# Mutations in a minibinder against a DUF465 domain-containing protein

The target was a bacterial DUF465 domain-containing protein.

Target sequence: MKEQEIVELLKKENDEFRKLSEEHRSLDMVLAEIDNKRYLTQEEEIERKKIQKQKLMKKDQMAALVRKYKKSHSLN

Starting binder sequence: SPLDRAILNFLRQMIRIVIRIYESRPGPSASLVRLMANFVTLADKHLPPEDPPRRELKRAHKQAEEILAASQ

Predicted starting complex, target first:
């Protein structure tokens, strides 16, 4: 079973995974808007780094749920 | 539920960030107004009418639309 098929299944069947996916998308949209500006102030750079960190944490949490699914279903 | 509450608090925090972006810039771009509209849609769907971040966002979005329209 391909990893993308597991991702789509978890979006459908796992409330935690679906909410992480939605949060990751929201962070991505805000980050894109911050990056539409050529020059960021120091405060904006700090905010951007915080948003990038949150986005990475959500992605890592989703990856962990995929690994947990694979382990419980004897997949690689 | 605890999960639903956490997600609503996340939405409120994202709304506050969007408002700070709007307030920090000399004038709203079309892309920023579209981003605000996206979060207004999410706020209307998930947050009660009295929710302070929802109210602030809707007010800021209306201002941003007016400023953008006046500049065109």
């Amino acid at each position: 079973m391909k990893e993308q098929e597991i991702v789509e299944l978890l979006k459908k069947e796992n409330d935690e995974f679906r909410k992480l996916s939605e949060e990751h998308r929201s962070l991505d949209m805000v980050l894109a808007e911050i990056d539409n500006k050529r020059y960021l102030t120091q405060e904006e750079e700090i905010e951007r780094k915080k948003i990038q960190k949150q986005k990475l944490m959500k992605k890592d949490q989703m990856a962990a749920l995929v690994r947990k699914y694979k382990k419980s279903h004897s997949l690689n | 539920s605890p999960l639903d509450r956490a997600i609503l608090n996340f939405l409120r925090q994202m709304i506050r960030i969007v408002i700070r972006i709007y307030e920090s810039r000399p004038g709203p771009s079309a892309s920023l107004v579209r981003l605000m509209a996206n979060f207004v849609t999410l706020a209307d769907k998930h947050l009660p009418p009295e929710d302070p971040p929802r109210r602030e966002l809707k007010r800021a979005h209306k201002q941003a639309e007016e400023i953008l329209a006046a500049s065109q």

None of these binders was made or assayed, and all structures and binding effects are predictions.

## Step 1. I to V at position 21

Changing I to V at position 21, in the binder's first helix, ranked the design far below the start. I21 had rested against target I34, whereas the valine variant could not be placed reliably on the target. Valine is one carbon smaller, so this hydrophobic contact may have depended on the exact shape of isoleucine. The start remained the running best.

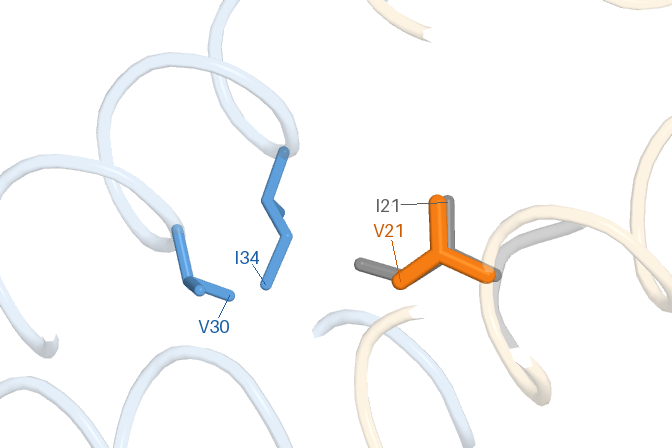
I to V at position 21, with the old side chain in gray, the new one in orange and target V30 and I34 in blue. These views use one predicted model apiece and draw its polar contacts as dashes; some don't hold up in repeat predictions, and the text doesn't count them.

## Step 2. L to Y at position 35

The mutation of L to Y at position 35, in the second helix, was expected to hurt greatly and was not kept. L35 had lain against target M29, V30 and E33; with tyrosine, no dependable complex emerged. A rigid ring with a polar tip probably fitted this largely nonpolar patch less well than leucine.

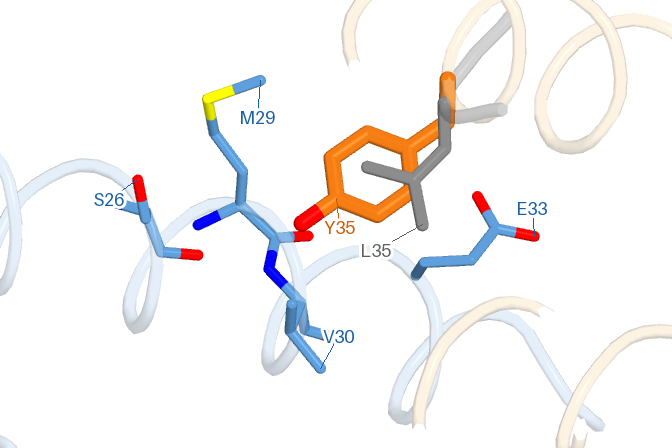
L to Y at position 35, with target S26, M29, V30 and E33.

## Step 3. S to Y at position 31

With S to Y at position 31, in the second helix, the design was less likely to bind, by the model. S31 had formed hydrogen bonds with target E33 and N36. Tyrosine instead leaned on E33 and bonded to the backbone of target M29, while binder R25 gained a hydrogen bond to the backbone of target I34. These contacts apparently did not make up for those of the compact serine, which was retained.

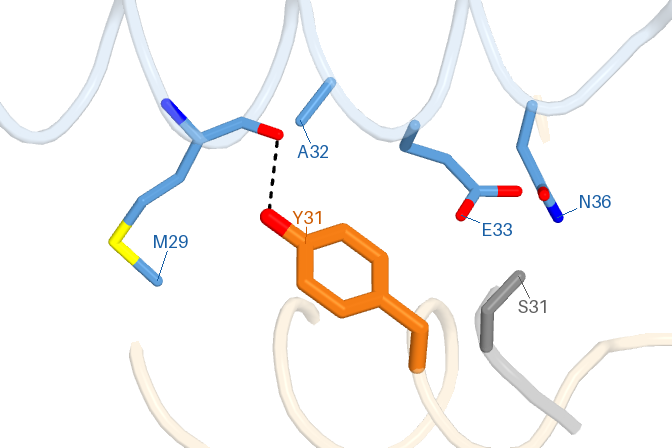
S to Y at position 31, beside target M29, A32, E33 and N36.

## Step 4. M to Q at position 14

The variant carrying M to Q at position 14, in the first helix, ranked lower than the running best and was set aside. Methionine had fitted against target L27 and V30, but glutamine only grazed these and target S26 and Q54. Binder I17 also lost target I51, and binder I21 lost target I34. A polar amide seemed a poor match for this hydrophobic surface, loosening the packing further along the helix.

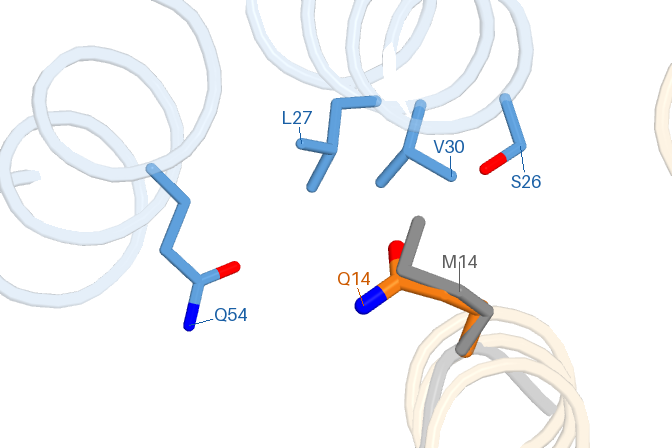
M to Q at position 14, with target S26, L27, V30 and Q54.

## Step 5. M to S at position 14

By the model, M to S at position 14 made binding far less likely. Where methionine had met target L27 and V30, the serine variant gave no trustworthy binding arrangement. Serine is both short and polar, and presumably offered little to these nonpolar side chains. M14 stayed.

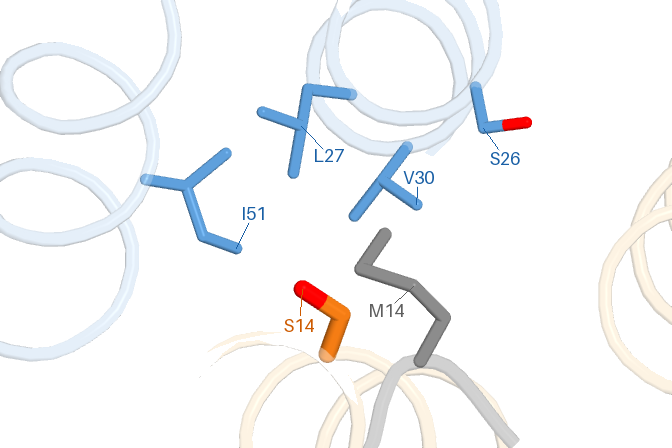
M to S at position 14, near target S26, L27, V30 and I51.

## Step 6. I to Y at position 21

Mutating I to Y at position 21 was expected to hurt severely, and the running best was unchanged. Isoleucine had touched target I34, but with tyrosine the binder's placement became uncertain. Both a smaller and a much larger residue had now fared badly, which suggested a narrow tolerance for side-chain shape here.

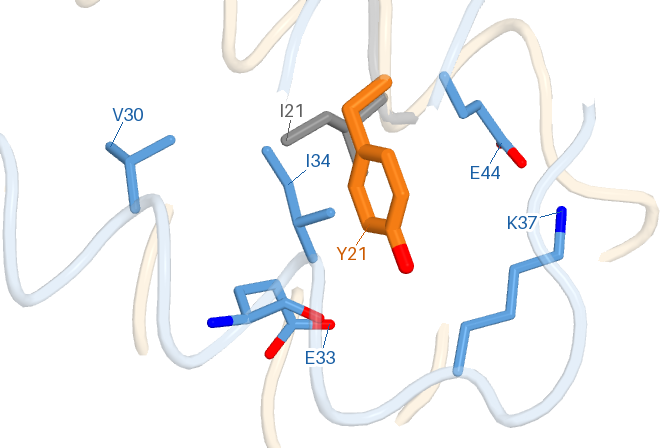
I to Y at position 21, overlaid on the earlier design's pose, with target V30, E33, I34, K37 and E44.

## Step 7. F to M at position 10

The design with F to M at position 10, in the first helix, ranked far lower and was dropped. The F10 ring had lain against target E23 and L27, and no reliable complex was predicted without it. Methionine is also hydrophobic, so the breadth and rigidity of the ring were probably what mattered.

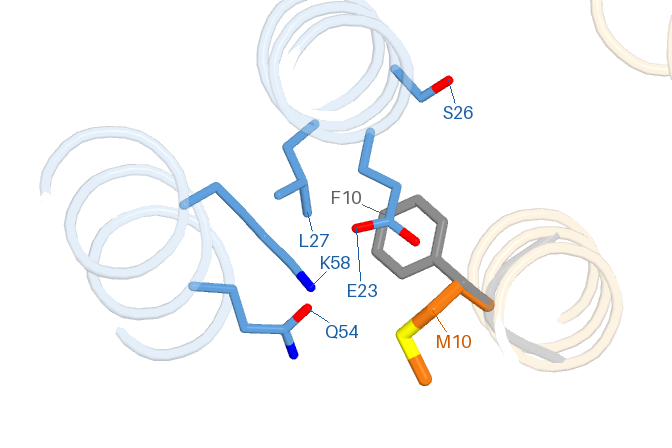
F to M at position 10, overlaid on the earlier design's pose, with target E23, S26, L27, Q54 and K58.

## Step 8. L to A at position 8

The design with L to A at position 8, in the first helix, ranked far higher and became the running best. Neither leucine nor alanine touched the target consistently, and elsewhere binder R25 ceased to rest against target K37. The contacts did not explain the gain. An effect on the binder's own helices was possible but not established. A8 was carried forward.

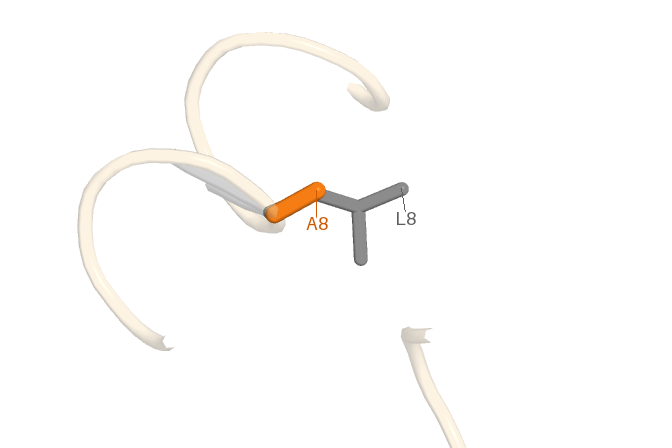
L to A at position 8, with no target residue near enough to be drawn.

## Step 9. F to K at position 10

Changing F to K at position 10 left the design far less likely to bind than the new running best, by the model. F10 had covered target E23, S26 and L27, whereas the lysine variant had no well-defined position on the target. Lysine can in principle pair with a glutamate such as E23, but a flexible, charged chain apparently could not replace the ring. F10 was kept.

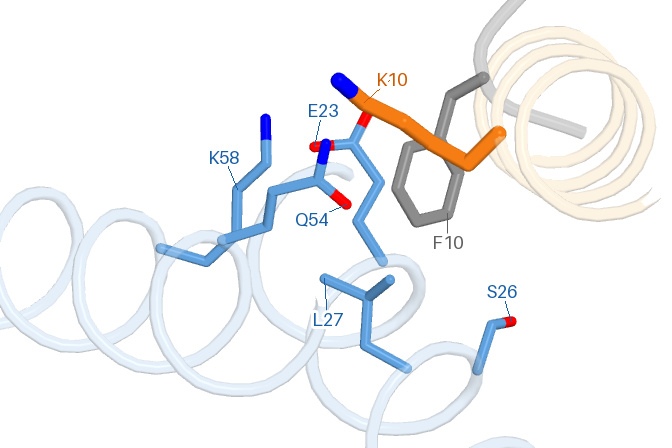
F to K at position 10, with target E23, S26, L27, Q54 and K58.

## Step 10. F to L at position 39

In the second helix, F to L at position 39 was expected to hurt greatly and was not adopted. Phenylalanine had reached target S26, M29 and V30, while leucine made no lasting contact. Binder L3 also lost target D15, and binder M14 lost target V30. Leucine was probably too short to span the gap to the target helix.

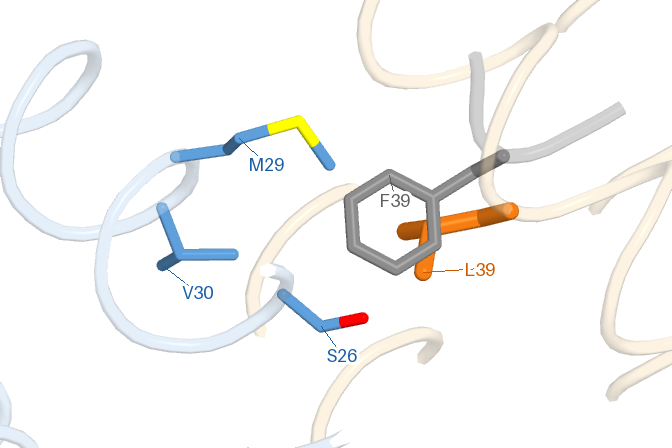
F to L at position 39, alongside target S26, M29 and V30.

## Step 11. R to L at position 25

The mutation of R to L at position 25, in the loop between the binder's helices, ranked far lower. Binder R25 had formed a salt bridge with target E33 and a hydrogen bond to its backbone. A leucine side chain can provide neither, and the variant could not be positioned with confidence. The arginine likely anchored the loop at this acidic site, and it was retained.

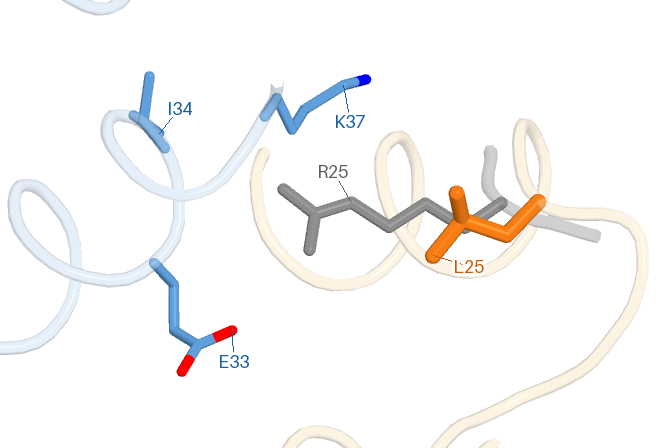
R to L at position 25, with target E33, I34 and K37.

## Step 12. I to V at position 17

With I to V at position 17, in the first helix, the design ranked about level with the running best. Isoleucine had touched target E47 and I51; valine kept only E47, and binder M14 lost its contact with target V30. This position thus seemed more tolerant of shortening than position 21. The running best kept I17.

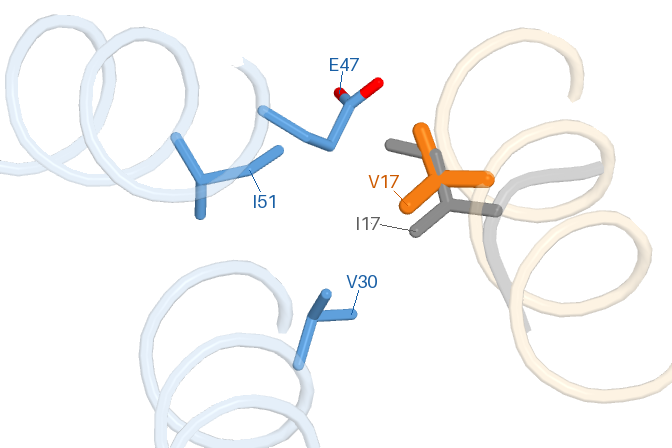
I to V at position 17, near target V30, E47 and I51.

## Step 13. M to A at position 14

Mutating M to A at position 14 was expected to hurt, so methionine stayed. Its contacts with target L27 and V30 had no steady counterpart in alanine, and binder I17 lost target E47. Together with the glutamine and serine variants, this suggested that the position needed both length and nonpolar character.

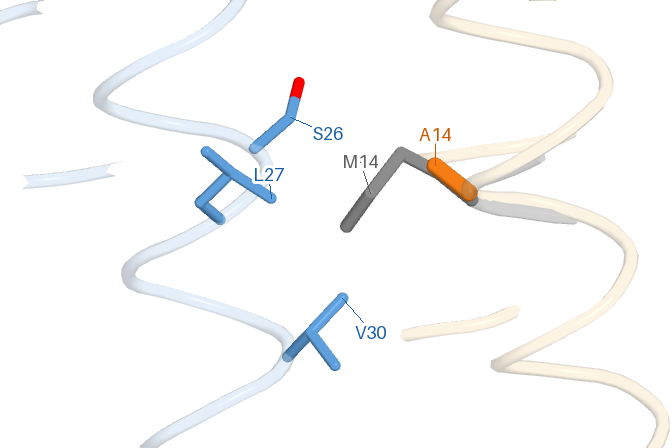
M to A at position 14, with target S26, L27 and V30.

## Step 14. I to F at position 7

Mutating I to F at position 7, in the first helix, was expected to help. Isoleucine had met only target K19, whereas phenylalanine extended across K19, E22 and E23. The ring probably lay on the nonpolar stems of these charged side chains. Binder L3 gained contact with target E16, and binder D4 formed a salt bridge with target K19. These gains apparently outweighed the approach of D4 to the like-charged target D15 and the loss of contact between binder M14 and target V30. F7 joined A8 in the running best.

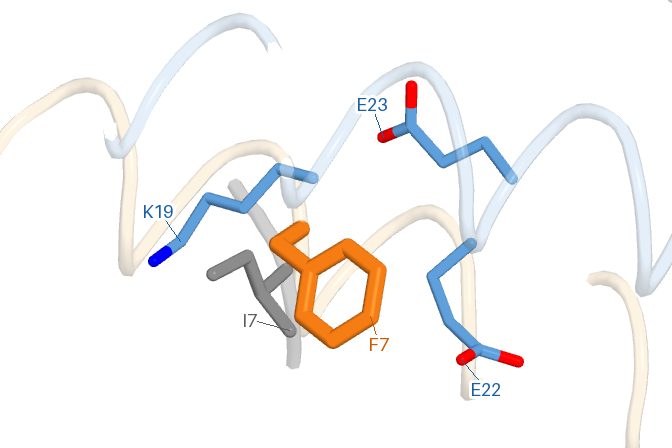
I to F at position 7, beside target K19, E22 and E23.

## Step 15. L to W at position 3

Near the beginning of the first helix, L to W at position 3 made the design less likely to bind, by the model. Leucine had touched target E16 and K19, but tryptophan retained only E16. The bulky indole may have been unable to settle against both, so a larger residue did not bring wider contact. L3 was kept.

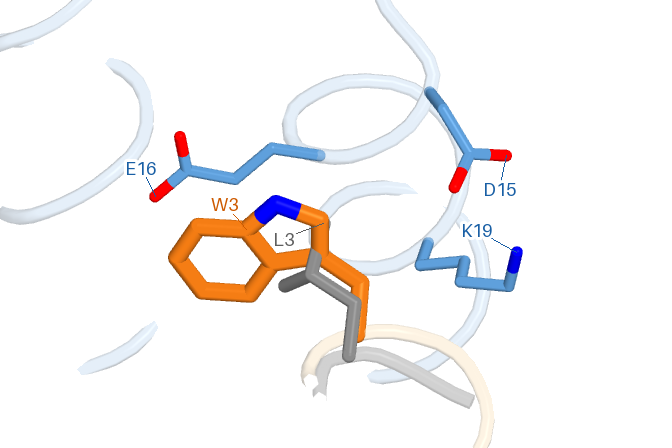
L to W at position 3, with target D15, E16 and K19.

## Step 16. F to L at position 10

The variant with F to L at position 10 ranked far below the running best and was discarded. Leucine preserved the contacts with target E23 and L27 but not that with S26. Binder L35 lost target V30, although binder Q13 gained a hydrogen bond to target Q54. As with methionine and lysine, the result pointed to a need for the flat aromatic surface of phenylalanine.

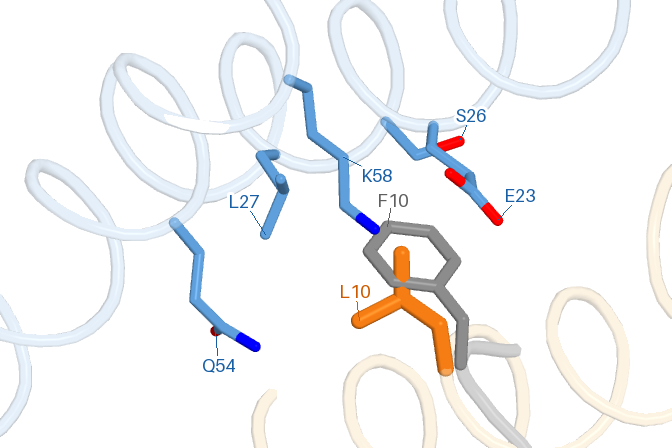
F to L at position 10, among target E23, S26, L27, Q54 and K58.

## Step 17. N to Y at position 38

Changing N to Y at position 38, in the second helix, was expected to make little difference. Asparagine had hydrogen-bonded to target R25 and touched target M29. Tyrosine lay along target R25, S26 and M29 and formed hydrogen bonds with target E22 and S26. The wider contact may merely have offset the lost bond, and N38 remained in the running best.

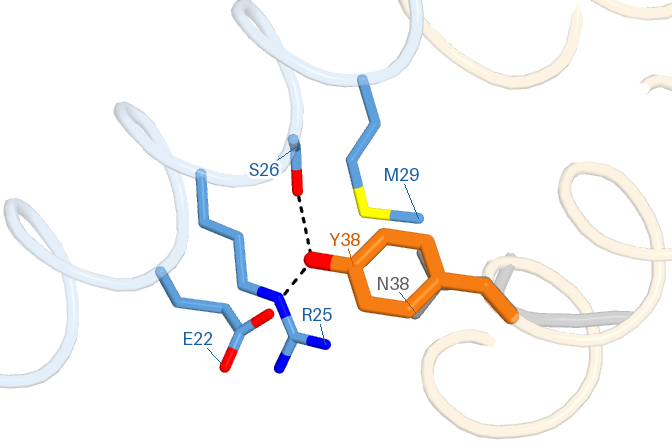
N to Y at position 38, with target E22, R25, S26 and M29.

## Step 18. N to W at position 38

By the model, the design with N to W at position 38 was about as likely to bind as the running best, which it did not replace. Tryptophan rested against target R25 and M29, and its hydrogen bond went to target S26 rather than R25. The position appeared to accept quite different side chains able to form hydrogen bonds, with no clear benefit from size.

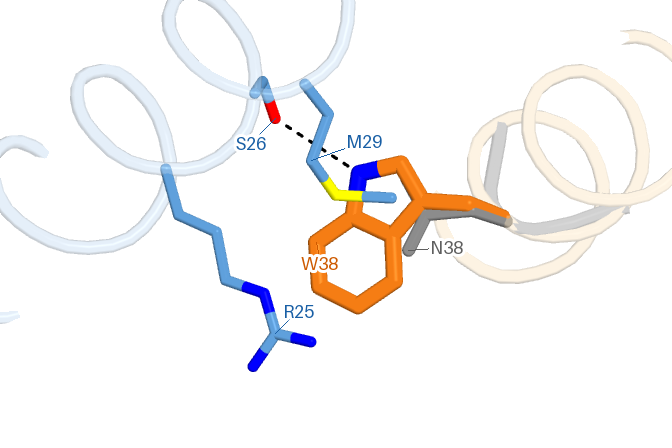
N to W at position 38, near target R25, S26 and M29.

## Final design and target preferences

The best design overall combined L to A at position 8 with I to F at position 7. It ranked far higher than the start, and its interface was predicted with confidence.

Final binder sequence: SPLDRAFANFLRQMIRIVIRIYESRPGPSASLVRLMANFVTLADKHLPPEDPPRRELKRAHKQAEEILAASQ

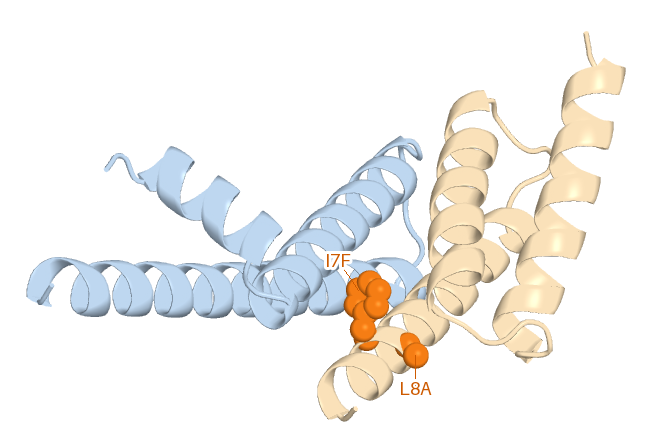
The final complex, with the target in pale blue, the binder in pale orange and the side chains that differ from the start as orange spheres.

The predictions favored a binder that covered the target helix around L27, M29 and V30 with closely fitting hydrophobic side chains: phenylalanine at binder positions 10 and 39, methionine at 14 and leucine at 35. Phenylalanine was also preferred at position 7, where it spread the interface across target K19, E22 and E23. Isoleucine was favored at 21, although its contact with target I34 did not persist in the final model, and alanine was favored over leucine at 8 without steady target contact.

Around this center, the predictions favored polar partners for target E33, namely arginine at binder position 25 and a small serine at 31. Salt bridges from binder D4 to target K19 and from binder R20 to target E47 were present, but neither binder residue was varied. Position 17 tolerated valine, and position 38 tolerated tyrosine or tryptophan. By the model, the mutations to avoid were those that removed the ring at 10 or 39, made 14 short or polar, resized 21, replaced the arginine at 25 with a nonpolar residue, or put a bulky aromatic at 3, 31 or 35.